# Side-chain preferences of a nanobody against an ESX-1 secretion-associated protein

The nanobody covers a largely helical surface of an ESX-1 secretion-associated protein, where two helical stretches and their connecting loop present nonpolar side chains among polar and charged ones. All structures and outcomes here are computed, and none rests on a binding measurement.

Target sequence: MGTFDSLMRRADGLLDRACSTGFIGYAQSALTSAQRAFTTASDTYETVESQRLMSDARDLLTRMHRGADVTRWGLVR

Starting nanobody: QLQLVESGGGLVQAGGSMRLSCAASRNIAGLTMGWHRQAPGKQRELVAKIFDTLTAYADSVKGRFTISRDNTKNTVYLQMNSLKVEDTAVYYCAAVIASTPEQYWGQGTQVTVSS

Residues are numbered sequentially along each chain, not by an antibody scheme. Every mutation is made in the nanobody, and each design is compared with the parent sequence, the best one up to that point.

## Lysine 49 to valine

Lys49, in CDR2, lies against the target's Phe38 and hydrogen-bonds to that residue's backbone and to Thr47. Mutation to valine is predicted to diminish binding. No reliable complex emerges, plausibly because a short hydrocarbon side chain cannot supply those bonds.

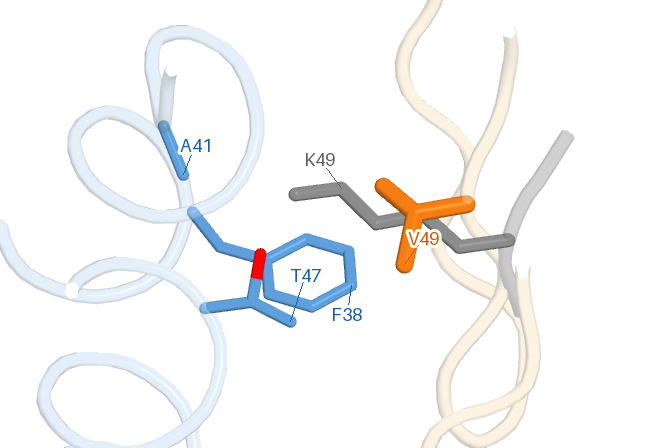
Lysine 49 (gray) to valine (orange), with the target's Phe38, Ala41 and Thr47 in blue. Here and below, any dashes link polar atoms that lie close in one sampled model; a bond that most other predictions lack is treated as absent in the text.

## Threonine 32 to serine

Thr32, in CDR1, touches the target's Phe38 and hydrogen-bonds to its Gln51. The serine design underperforms in silico, and its placement is uncertain. Serine keeps the hydroxyl, which suggests that threonine's methyl group matters for packing or orientation.

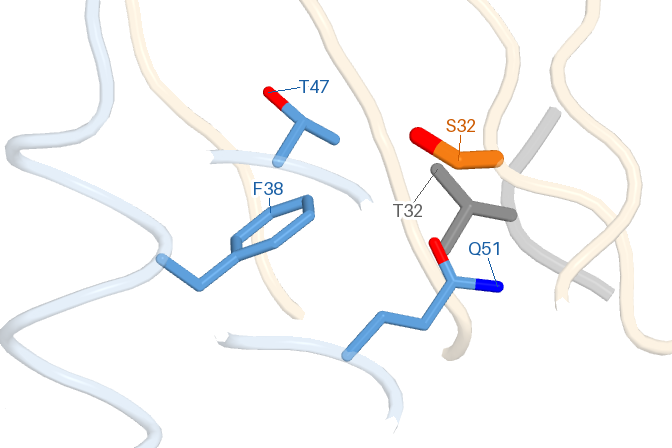
Threonine 32 to serine, beside target residues Phe38, Thr47 and Gln51.

## Leucine 31 to aspartate

The nanobody's Leu31 only grazes the target's Gln51. Aspartate here is predicted to be neutral and is not retained. It makes no persistent target contact, consistent with a peripheral position.

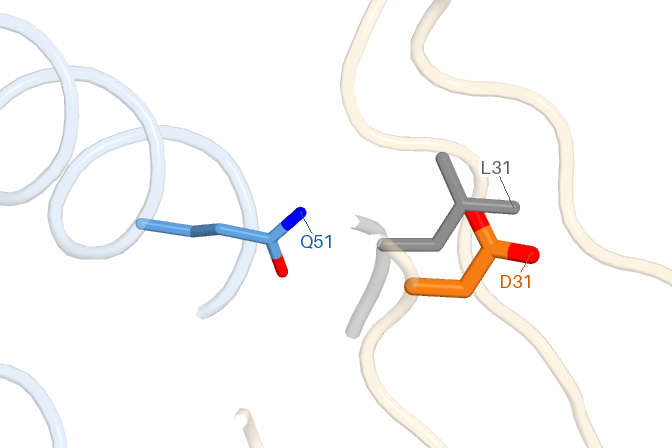
Leucine 31 to aspartate, near the target's Gln51.

## Threonine 32 to glutamine

Glutamine puts a longer polar side chain where Thr32 meets the target's Phe38 and Gln51. The mutation is expected to hurt. The model finds no dependable binding arrangement, perhaps because a flexible amide cannot reproduce threonine's compact fit.

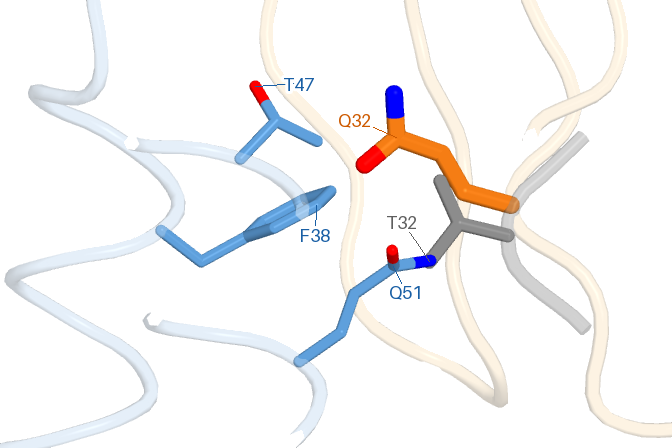
Threonine 32 to glutamine, with the target's Phe38, Thr47 and Gln51.

## Alanine 98 to glycine

Ala98, in CDR3, hydrogen-bonds through its backbone to the target's Arg52. Glycine leaves predicted binding about the same, and alanine stays. The backbone now bonds to the target's Gln51, so one interaction may substitute for the other.

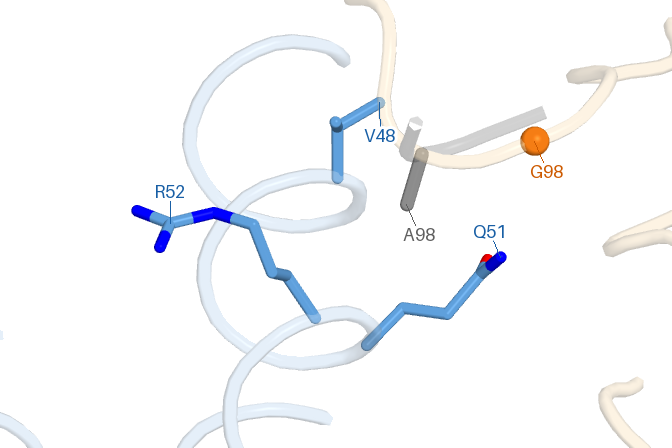
Alanine 98 to glycine, with the target's Val48, Gln51 and Arg52.

## Lysine 49 to isoleucine

Isoleucine, larger than valine, replaces the lysine that bonds to the target's Phe38 backbone and Thr47. This mutation is predicted to be deleterious. The complex is poorly defined, suggesting that nonpolar bulk cannot stand in for lysine's amino group.

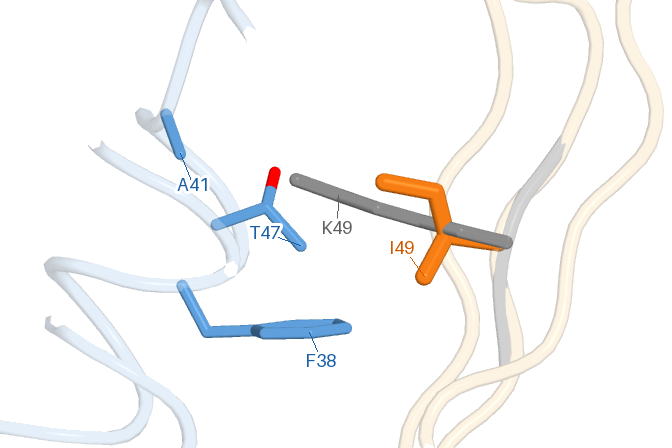
Lysine 49 to isoleucine, overlaid on the parent's pose, with the target's Phe38, Ala41 and Thr47.

## Threonine 32 to asparagine

Asparagine offers a short amide in place of Thr32, which contacts the target's Phe38 and Gln51. The design underperforms in silico and lacks a trustworthy docked structure. Taken with serine and glutamine, it implies a preference for threonine's branched pairing of methyl and hydroxyl.

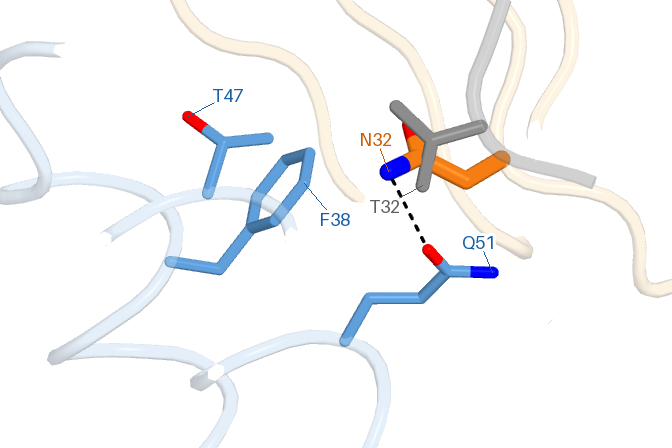
Threonine 32 to asparagine, near the target's Phe38, Thr47 and Gln51.

## Lysine 49 to asparagine

Asparagine keeps a hydrogen-bond donor where Lys49 engages the target's Phe38 and Thr47. It is expected to hurt, and no clear binding mode emerges. Polarity alone appears insufficient, since all three replacements lack lysine's reach and charge.

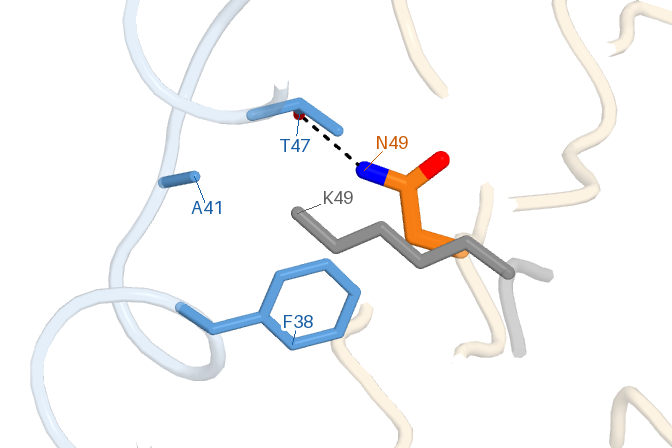
Lysine 49 to asparagine, beside the target's Phe38, Ala41 and Thr47.

## Valine 96 to isoleucine

Val96, in CDR3, rests on the target's Val48. Isoleucine is predicted to be neutral, so the starting nanobody remains the parent sequence. Contact shifts to the target's Thr47, and the nanobody's Ala98 loses its backbone bond. The extra carbon seems merely tolerated.

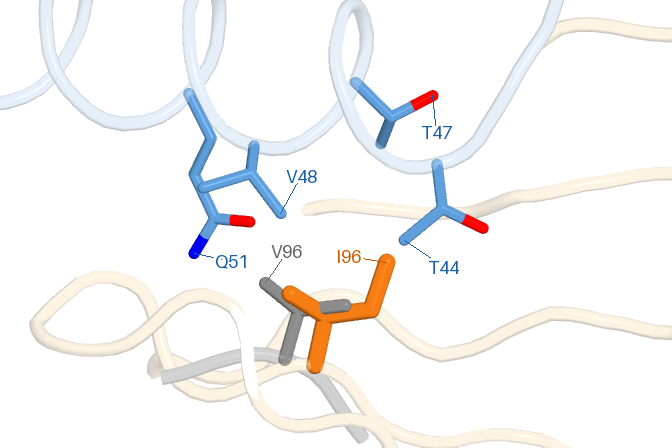
Valine 96 to isoleucine, among the target's Thr44, Thr47, Val48 and Gln51.

## Leucine 54 to phenylalanine

Leu54, in CDR2, contacts the target's Gln35, Phe38, Thr39 and Met54. Phenylalanine is predicted to boost binding and enters the parent sequence. Its ring meets the target's Leu31, Gln35 and Met54. The nanobody's Lys49, Ala56 and Val96 gain packing, although Ala98 loses its backbone bond. A broad aromatic face may cover this helical patch more fully.

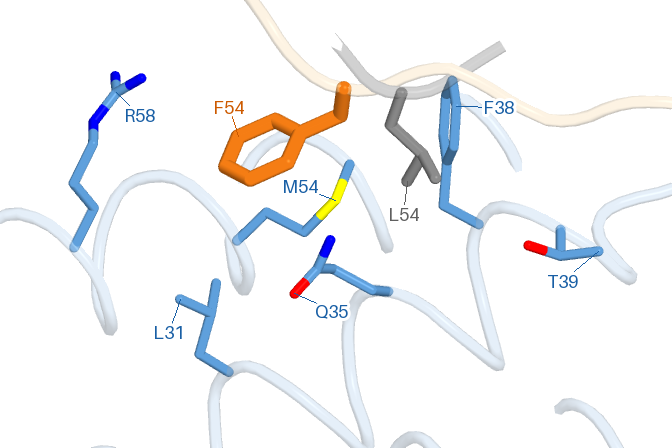
Leucine 54 to phenylalanine, with target residues including Leu31, Gln35, Phe38 and Met54.

## Aspartate 52 to glutamate

Asp52, in CDR2, forms a salt bridge with the target's Arg58. Glutamate performs comparably in silico and is not adopted. The bridge persists, probably because the flexible arginine accommodates either acid.

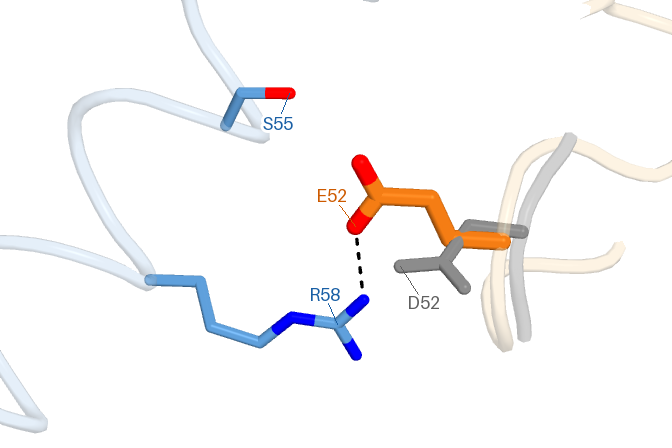
Aspartate 52 to glutamate, beside the target's Ser55 and Arg58.

## Proline 101 to tyrosine

Pro101, in CDR3, sits against the target's Thr44. The tyrosine design outperforms the parent sequence in silico and replaces it. Tyr101 lies against the target's Tyr45 and Val48 and hydrogen-bonds to its Glu49 and Arg52. Nearby, the nanobody's Val96 and Gln103 gain packing on the target's Thr44, though Gln103 loses its hydrogen bond there. A ring tipped with a hydroxyl appears well suited to a nonpolar patch edged by charges.

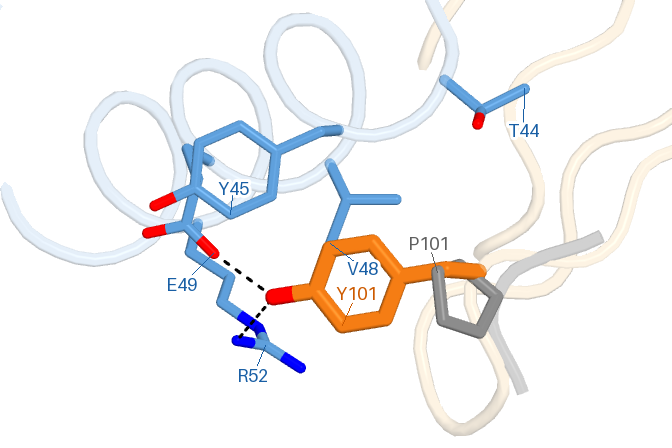
Proline 101 to tyrosine, with the target's Thr44, Tyr45, Val48, Glu49 and Arg52.

## Tyrosine 101 to glycine

Glycine removes the side chain that contacts the target's Tyr45, Val48, Glu49 and Arg52. The mutation is predicted to be strongly deleterious, and the nanobody can no longer be placed reliably. Added loop flexibility may compound the loss of ring and hydroxyl.

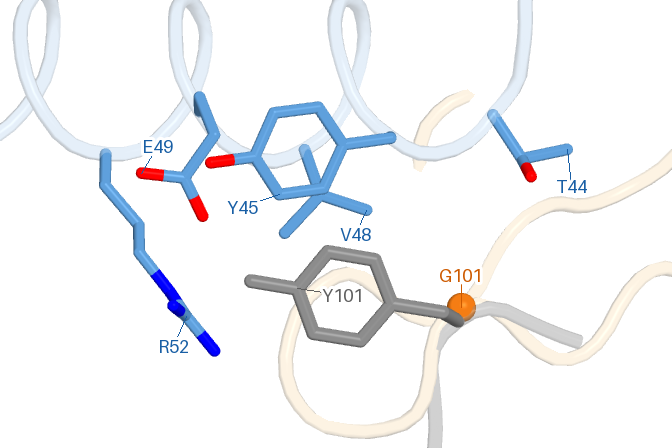
Tyrosine 101 to glycine, overlaid on the parent's pose, near the target's Tyr45, Val48, Glu49 and Arg52.

## Valine 96 to methionine

In the current parent sequence, Val96 touches the target's Thr44. Methionine is predicted to diminish binding. It nevertheless reaches the target's Thr44, Thr47 and Val48, and the nanobody's Gln103 regains its hydrogen bond, so the contacts do not explain the result.

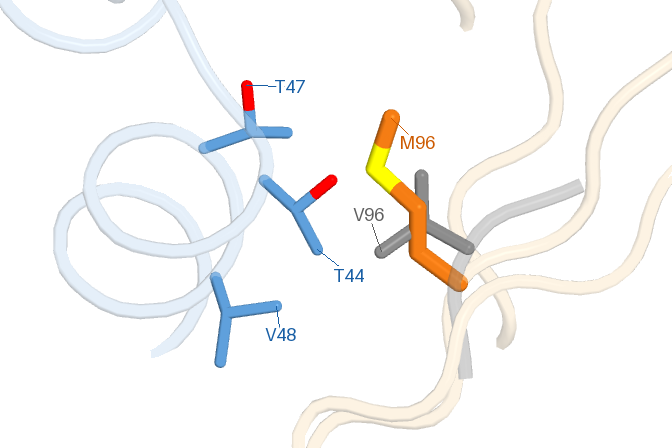
Valine 96 to methionine, with the target's Thr44, Thr47 and Val48.

## Glycine 30 to tyrosine

Gly30, in CDR1, makes a backbone hydrogen bond to the target's Gln51. Tyrosine is expected to make little difference and is not carried forward. The bond survives, presumably because it needs no side chain, while the nanobody's Val96 loses contact with the target's Thr44.

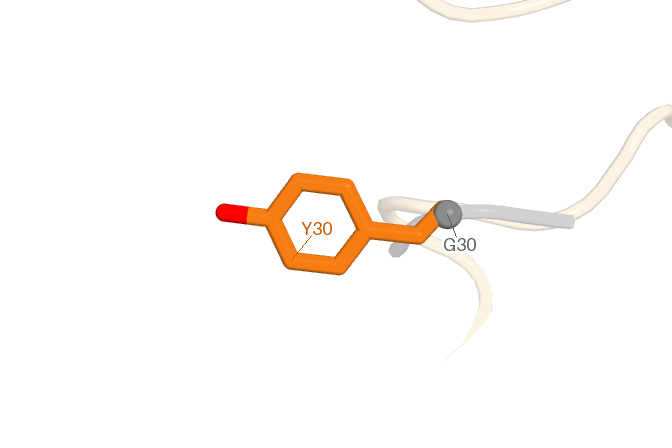
Glycine 30 to tyrosine, with no target residue close enough to be drawn.

## Tyrosine 101 to isoleucine

Isoleucine replaces the tyrosine that touches the target's Tyr45 and Val48 and bonds to its Glu49 and Arg52. The design underperforms in silico. Ile101 contacts the target's Thr44, Tyr45 and Val48, and the nanobody's Gln103 trades packing for a hydrogen bond. Nonpolar contact apparently cannot make up for tyrosine's bonds to the charged pair.

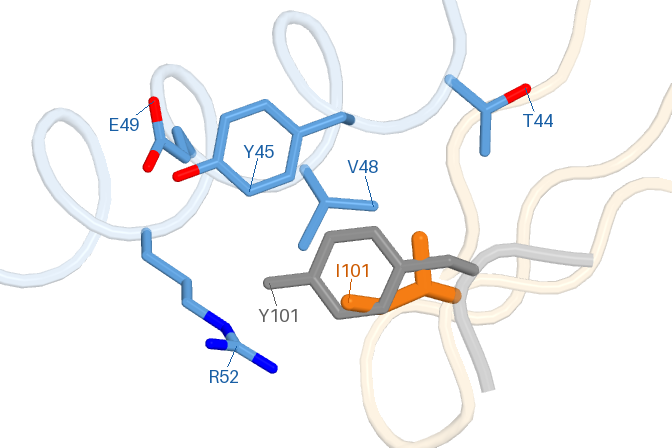
Tyrosine 101 to isoleucine, beside the target's Thr44, Tyr45, Val48, Glu49 and Arg52.

## Phenylalanine 51 to leucine

Phe51, in CDR2, lies against the target's Phe38, Gln51 and Met54. Leucine is predicted to be beneficial and is kept. It touches the same residues, but the surrounding interface shifts. The nanobody's Lys49 and Phe54 gain packing on the target's Thr39 and Phe38, respectively, and Gln103 recovers its hydrogen bond. Meanwhile, Phe54, Ala56 and Val96 release the target's Leu31, Phe38 and Thr44, respectively. The smaller side chain may let its neighbours settle more favorably.

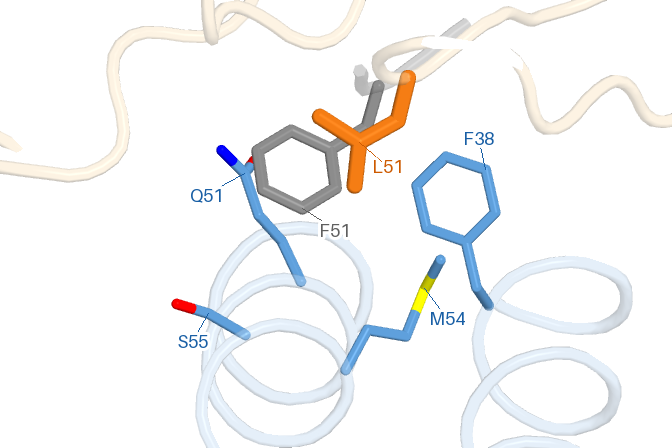
Phenylalanine 51 to leucine, with the target's Phe38, Gln51, Met54 and Ser55.

## What the predictions favor

The best design combines leucine 54 to phenylalanine, proline 101 to tyrosine and phenylalanine 51 to leucine. It far outperforms the starting nanobody in silico, and its interface is modelled with confidence.

Final nanobody: QLQLVESGGGLVQAGGSMRLSCAASRNIAGLTMGWHRQAPGKQRELVAKILDTFTAYADSVKGRFTISRDNTKNTVYLQMNSLKVEDTAVYYCAAVIASTYEQYWGQGTQVTVSS

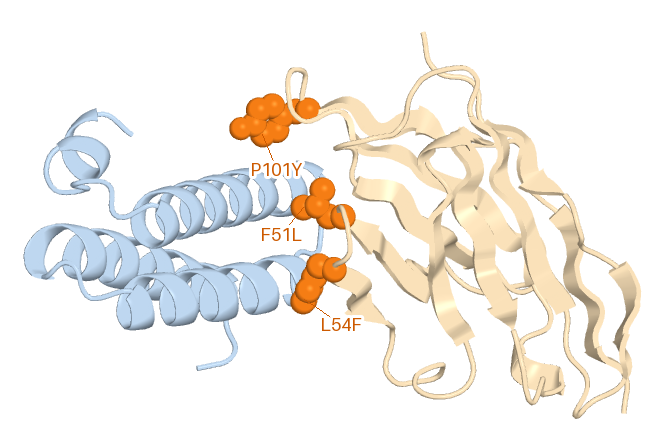
The final complex, with the target pale blue, the nanobody pale orange and the mutated side chains as orange spheres.

Around the target's Phe38, the predictions favor a nanobody with a compact, hydroxyl-bearing threonine at 32, a long, charged lysine at 49, and a hydrophobic pair of leucine at 51 and phenylalanine at 54. Either acidic residue at 52 can pair with the target's Arg58. At 101 they favor tyrosine, which combines packing against the target's Tyr45 and Val48 with hydrogen bonds to its Glu49 and Arg52.

Nanobody positions 30, 31 and 98 tolerate the mutations tried without predicted gain, and 96 accepts valine or isoleucine. The predictions argue against replacing Thr32, putting shorter uncharged residues at 49, introducing methionine at 96 and, above all, removing the side chain at 101.